The target is a bacterial protein containing a major tropism determinant N-terminal domain. The site is a surface of β-strands and adjoining loops, where nonpolar side chains lie among charged residues and threonines.

Target sequence: MSEIKIRRRSRDLPITLSTATASATTIRMEDFAGGVVELGTMSTNATSLQMWGASTDTGPYRRVYKTDGSVADITLAPSTTDGRIYALPDEVFALQFLRVVSATTNSTGTVGIVTLKS

Starting binder: QSESLRYARRFLRRAERAFEENAEEQFGGLGEEGREQARQQRRNLRAMREAVEAQEEAEEEQQ

Co-folded model of the target and the binder:
Amino acid sequence: MSEIKIRRRSRDLPITLSTATASATTIRMEDFAGGVVELGTMSTNATSLQMWGASTDTGPYRRVYKTDGSVADITLAPSTTDGRIYALPDEVFALQFLRVVSATTNSTGTVGIVTLKS
Amino acid sequence: QSESLRYARRFLRRAERAFEENAEEQFGGLGEEGREQARQQRRNLRAMREAVEAQEEAEEEQQ
């Protein structure tokens, strides 16, 4: 008989955007199968979030790609007056550790909340 | 404007609460570099919330 999960889990973790992978918040992905990121109000010049993955918390971190060879990025629809919620790409849920990095410097300092679900 | 600032304040307070509720589980196993990331995140969240609150107060004073 396979093991029985004892509960469904939800984890909210704040992140602060920058363009530097080394300073990005390390997100533990263990036990989660889906999730979203909510970004607060931010510059409309921001373009995308990059997904970087690792097998250990200190790395090395590598850019996550889809099976078709394109990057597993989140395309942003930023707003100066409203928050936005984006689905995390399916590919990140195989990772042990994730860092989320903005493609553009104009989003530096923006706070997001990553919500993971088991 | 005041609606969007109230959203931002509530969002940042939610972020702070989420940080405190999950900090040990999320960062406790990440070593000292992970703990430093946690301290920096806490400081940033507080600073951002305080800035939004200050802007809210300034706009209310103009009404």

The structures described here are computed, and every effect on binding comes from a model's assessment of the predicted interface, not from measurement.

The binder is a 63-residue miniprotein with two helices joined by a loop. Helix 1 runs from the target's Thr81, past Glu38 and Ile113, to Arg9 and Arg11. Helix 2 lies against the target's Pro14, Thr16 and Val111. Each candidate is made from the best design so far, called the baseline, and replaces it only by ranking higher. Changes are always to binder residues.

The first candidate, Ala18→Pro, ranks lower than the starting design. Ala18 lies in helix 1 against the target's Asp12. Proline keeps that contact and also reaches the target's Pro14, but the binder's Asn22 and Gln26 lose their hydrogen bonds to the target backbone, and Ser4 leaves the target's Thr81. Proline has no amide hydrogen to donate within a helix, so a distortion of helix 1 could explain these scattered losses.

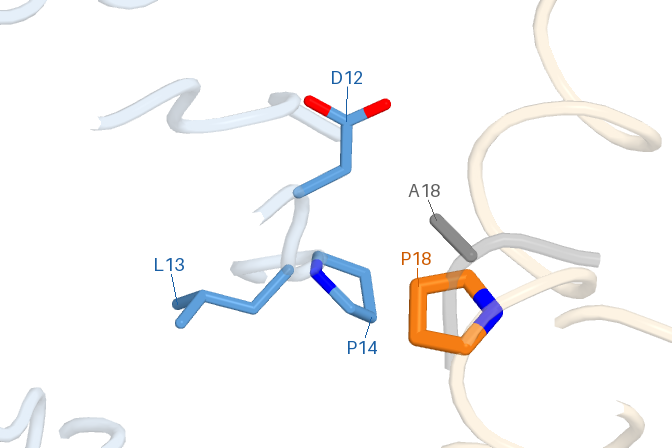
Ala18→Pro, with the old side chain in gray, the new one in orange, and the target's Asp12, Leu13 and Pro14 in blue. Here and below, any dashes link polar atoms that lie close in one sampled model; some don't hold up in repeat predictions, and the text doesn't count them.

Ala15→Ile/Glu25→Lys/Leu30→Glu is predicted to impair binding severely. In the baseline, Ala15 rests on the target's Ile113, Glu25 forms salt bridges with its Arg9 and Arg11, and the loop residue Leu30 lies against its Asp57. The model cannot place the altered binder reliably. Crowding at position 15 and charge repulsion at 25 and 30 are all plausible causes, but they cannot be separated.

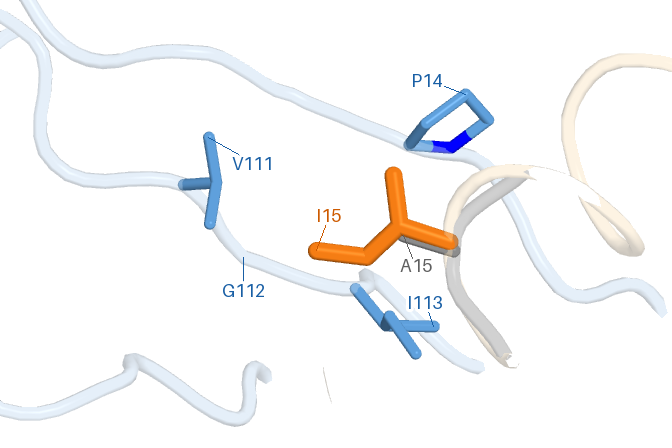
Ala15→Ile beside the target's Pro14, Val111, Gly112 and Ile113.

Phe11→Ile is inferior by the score. From helix 1, the phenylalanine ring covers two stretches of the target, Glu38 to Gly40 and Val111 to Ile113. Each includes a glycine, whose lack of a side chain lets a flat ring approach the backbone. With isoleucine no dependable complex emerges, probably because a shorter, branched side chain cannot cover the same surface.

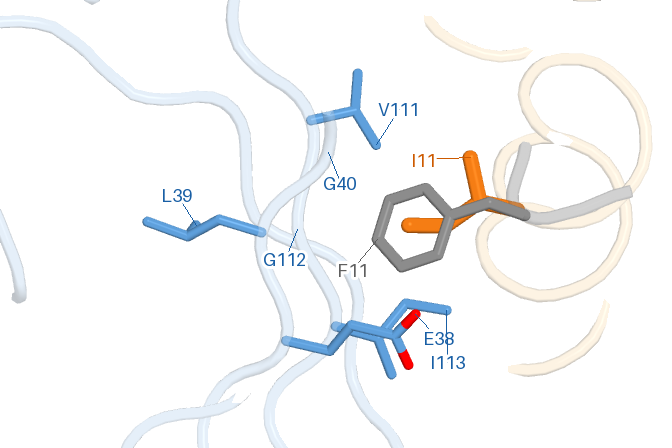
Phe11→Ile with the target's Glu38 to Gly40 and Val111 to Ile113.

With Arg14→Tyr/Ala18→Arg/Glu25→Gln, the design ranks far lower. These helix 1 changes remove the charges that pair Arg14 with the target's Glu38 and Glu25 with its Arg9 and Arg11. They also put a long side chain where alanine meets the target's Asp12. The resulting arrangement is too uncertain to show new contacts, and either lost attraction or added bulk could be responsible.

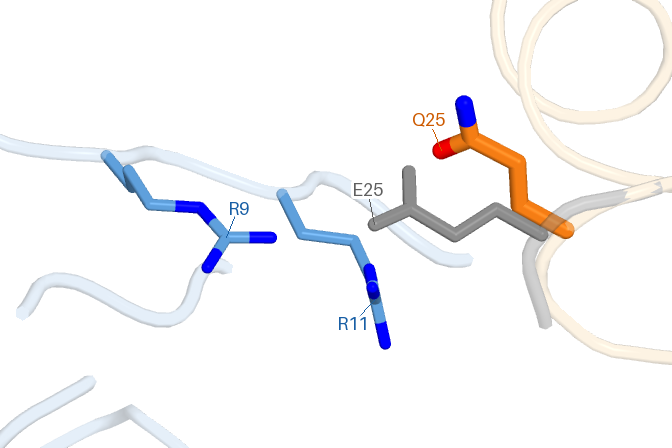
Glu25→Gln near the target's Arg9 and Arg11.

Phe11→Tyr/Ala15→Ile/Phe19→Met also ranks far below the baseline. The original residues make a nonpolar stripe along helix 1, with Phe11 and Ala15 sharing the target's Ile113 and Phe19 on its Pro14. The model finds no convincing fit for the replacements. Ala15→Ile has now appeared in two large predicted losses, which suggests limited room there, although neither candidate isolates it.

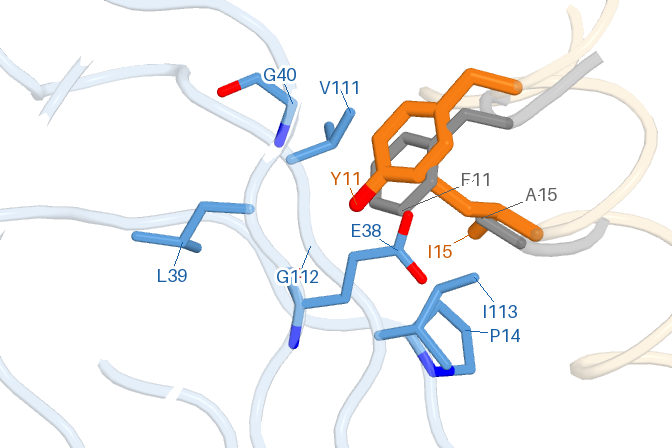
Phe11→Tyr/Ala15→Ile with the target's Pro14, Glu38 to Gly40 and Val111 to Ile113.

Glu25→Leu/Glu33→Gln/Leu45→Ile leaves predicted binding about the same and is not kept. Leu25 only grazes the target's Arg11 and Arg28, and the glutamate's salt bridges are gone. In helix 2, position 33 has no lasting contact before or after, and Ile45 sits on the target's Pro14 and Val111 as leucine does. Unless the other changes compensate, those salt bridges seem to contribute little, as is common for ion pairs exposed to water.

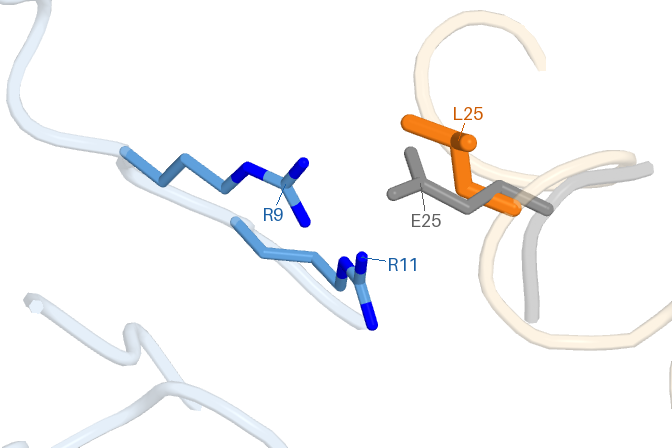
Glu25→Leu near the target's Arg9 and Arg11.

Arg14→Glu is predicted to impair binding. Either side chain lies against the target's Ile113, but the salt bridge with its Glu38 gives way to a close approach of negative charges. Elsewhere, the binder's Gln26 picks up the target's Ile27 and Ser4 loses the target's Thr81. Exchanging attraction for repulsion is the likeliest explanation.

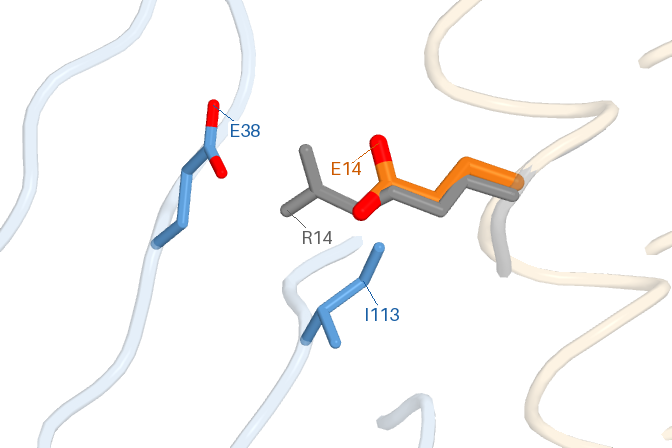
Arg14→Glu beside the target's Glu38 and Ile113.

Gln41→Arg ranks about level with the baseline. This helix 2 glutamine donates a hydrogen bond to the backbone of the target's Pro14. Arginine instead bonds to the target's Ser23 backbone and to Thr25, while the binder's Glu25 loses its packing with the target's Arg11. One set of polar contacts appears to replace another without net gain, and the change is dropped.

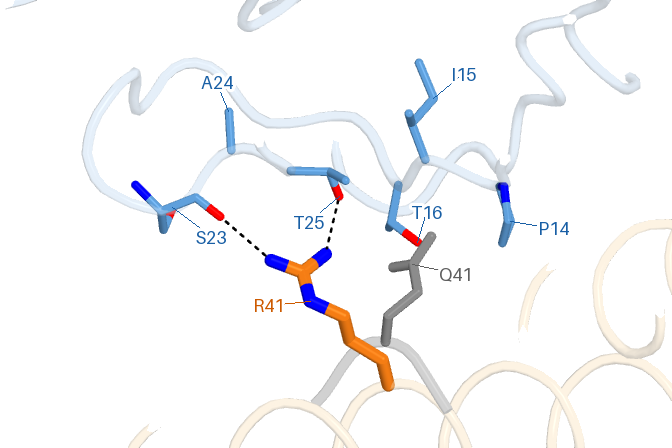
Gln41→Arg with the target's Pro14 to Thr16 and Ser23 to Thr25.

Ser4→Leu makes no clear difference by the score. Near the start of helix 1, both residues touch the target's Thr81. The binder's Tyr7 loses its hydrogen bond to the target's Glu38 and its contact with Gly83, while Gln26 gains the target's Ile27. Extra nonpolar bulk brings no evident benefit here, so serine stays.

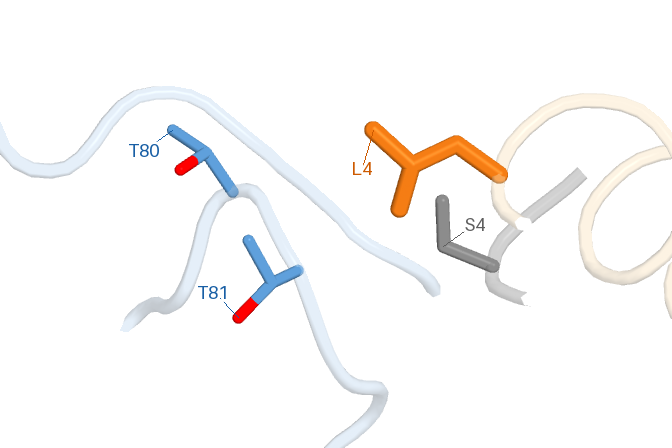
Ser4→Leu beside the target's Thr80 and Thr81.

Arg14→Ala/Glu25→Asp/Gln26→Ser ranks lower. All three side chains become shorter. In the baseline, Arg14 and Glu25 make their salt bridges, while Gln26, late in helix 1, touches the target's Leu13 and hydrogen-bonds to the backbone of its Thr26. The new complex is too poorly defined to interpret, though losing the pairing with the target's Glu38 may contribute.

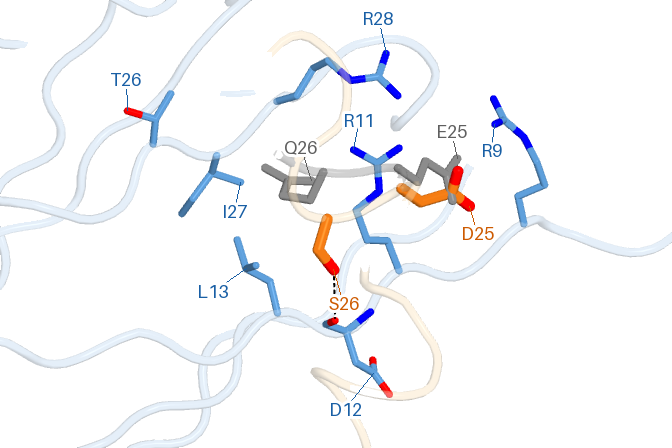
Glu25→Asp/Gln26→Ser with the target's Arg9, Arg11 to Leu13 and Thr26 to Arg28.

For Gln26→Met, the ranking is essentially unchanged. Methionine gives up the glutamine's hydrogen bond to the target's Thr26 and lies across both Leu13 and Pro14 of the target. The trade looks roughly even and is not adopted.

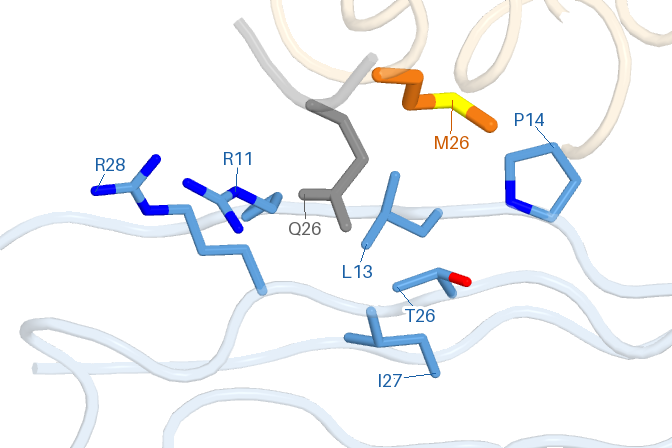
Gln26→Met with the target's Arg11, Leu13, Pro14 and Thr26 to Arg28.

Glu50→Arg has little effect on predicted binding. Neither residue holds a contact with the target from this helix 2 position, which probably explains why reversing the charge is tolerated. The binder's Gln26 gains a contact with the target's Ile27, but the baseline stands.

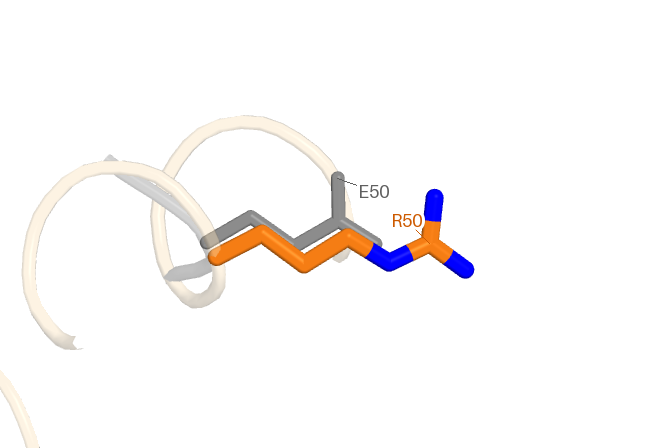
Glu50→Arg, with no target residue near enough to be drawn.

Gln41→Leu ranks higher and becomes the new baseline. The hydrogen bond to the backbone of the target's Pro14 is replaced by nonpolar contact with the same residue. Glutamine must shed water to make its bond, whereas leucine can gain simply by covering the proline. This may be why leucine helps where arginine makes no difference.

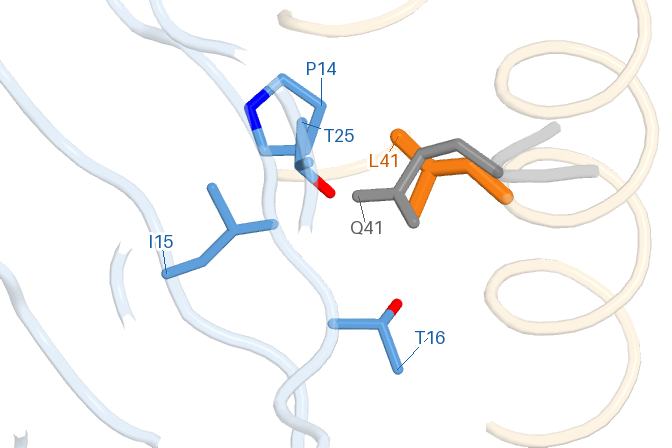
Gln41→Leu with the target's Pro14, Ile15, Thr16 and Thr25.

Ala8→Asp is predicted to improve binding and is carried forward. Alanine at this helix 1 position has no regular partner, whereas aspartate rests against the target's Thr41 and hydrogen-bonds to it. The binder's Tyr7 shifts from that threonine to the target's Gly40, and Ala18 and Gln26 reach the target's Pro14. Meanwhile, the binder's Leu12 and Glu25 lose packing with the target's Val111 and Arg11, respectively. The new hydrogen bond plausibly anchors this end of the helix.

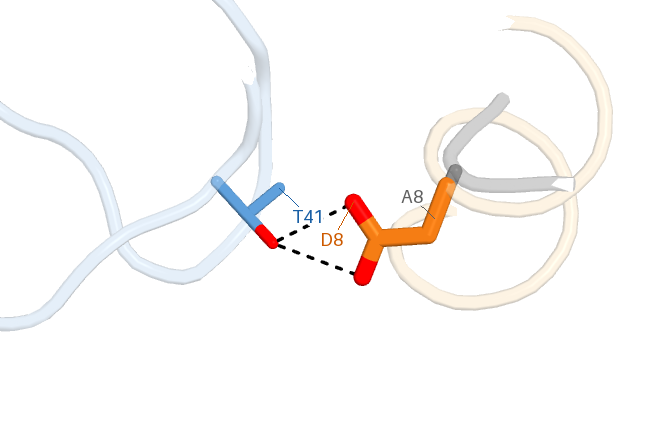
Ala8→Asp beside the target's Thr41.

Glu3→Gly/Phe11→Leu/Glu33→Phe is far inferior by the score. Position 3 only brushes the target's Thr81 either way. Leu11 keeps the target's Glu38, Leu39 and Ile113 but misses Gly40, Val111 and Gly112. Glu33 has a salt bridge with the target's Arg99 in this baseline, and phenylalanine exchanges it for contact with Thr58. Contacts also shift elsewhere, with the binder's Ala18 and Gln26 leaving the target's Pro14. The reduced coverage at position 11 fits the earlier isoleucine result, though the other changes may share the blame.

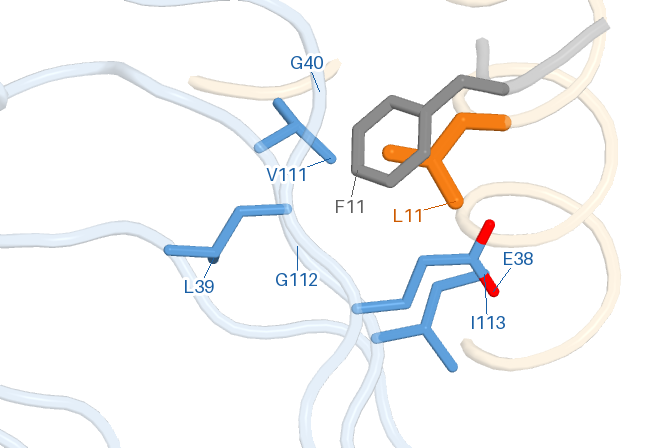
Phe11→Leu with the target's Glu38 to Gly40 and Val111 to Ile113.

With Glu3→Pro/Glu25→Asp/Gln26→Met, the design is superior by the score, and all three changes enter the baseline. Pro3 loses the faint contact with the target's Thr81. Asp25 has a backbone hydrogen bond to the target's Arg28, where glutamate had a salt bridge with Arg11. Met26 covers the target's Leu13 and Pro14, giving up the glutamine's bond to the Pro14 backbone. Since Gln26→Met alone is neutral in the starting design, the gain may depend on its companions or on Asp8 and Leu41. The contacts do not settle this.

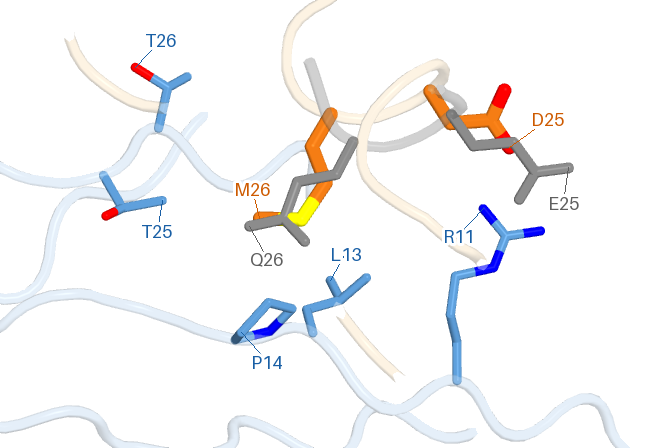
Glu25→Asp/Gln26→Met with the target's Arg11, Leu13, Pro14, Thr25 and Thr26.

Leu41→Gln ranks far lower. Leucine now spans the target's Pro14, Ile15, Thr16 and Val111, and restoring glutamine leaves the binder without a reliable placement. The starting design tolerates glutamine, so the interface seems to have grown more dependent on this nonpolar contact.

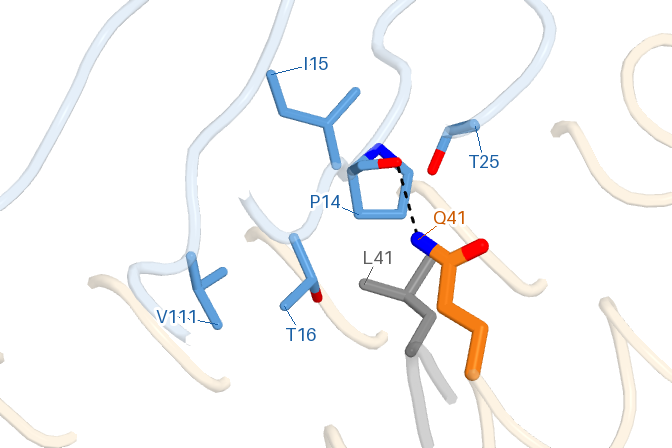
Leu41→Gln with the target's Pro14 to Thr16, Thr25 and Val111.

Asp25→Gln/Leu30→Trp/Gln37→Asn is predicted to impair binding greatly. Gln25 bonds to the target's Arg11 instead of Arg28. Trp30 keeps the leucine's contacts with the target's Thr26 and Asp57 and adds Arg28 and Phe97. In helix 2, the shorter Asn37 still touches the target's Thr25 but loses the hydrogen bonds to Ala24 and Thr26, while the binder's Ala18 and Met26 leave the target's Pro14. Either the lost bonds or displacement by the bulky tryptophan could be responsible.

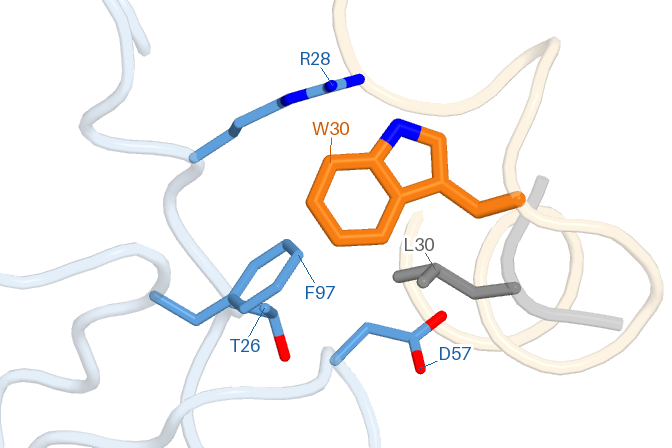
Leu30→Trp with the target's Thr26, Arg28, Asp57 and Phe97.

The best design overall carries Glu3→Pro/Ala8→Asp/Glu25→Asp/Gln26→Met/Gln41→Leu. It ranks far higher than the start, and its interface is predicted with confidence.

Final binder: QSPSLRYDRRFLRRAERAFEENAEDMFGGLGEEGREQARQLRRNLRAMREAVEAQEEAEEEQQ

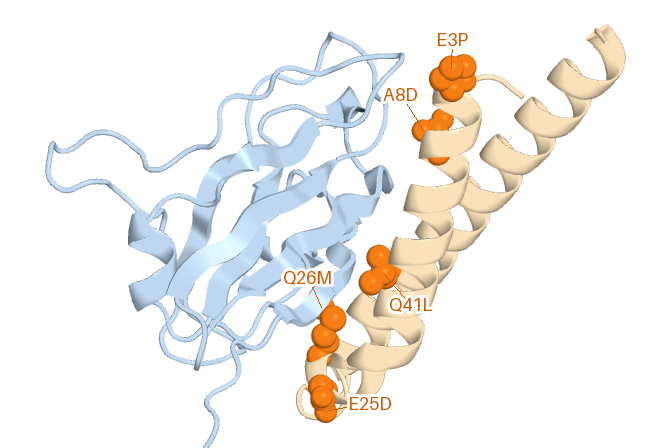
The final complex, with the target in pale blue, the binder in pale orange and the changed side chains as orange spheres.

Against this target, the predictions favor a nonpolar center with polar anchors around it. The clearest preferences are the flat ring of Phe11 over the target's Gly40 and Gly112, Leu41 on its Pro14 and Val111, Asp8 bonding to its Thr41, and a positive Arg14 beside its Glu38. Evidence from combined changes is less certain, but supports a small Ala15 against the target's Ile113, Met26 across its Leu13 and Pro14, and Gln37 long enough to reach its Ala24 and Thr26. Binder positions 4 and 50 tolerate the replacements tried, and salt bridges from position 25 appear dispensable. The predictions argue against aliphatic substitutes for Phe11, negative charge at position 14, proline in mid-helix at 18 and a return to glutamine at 41.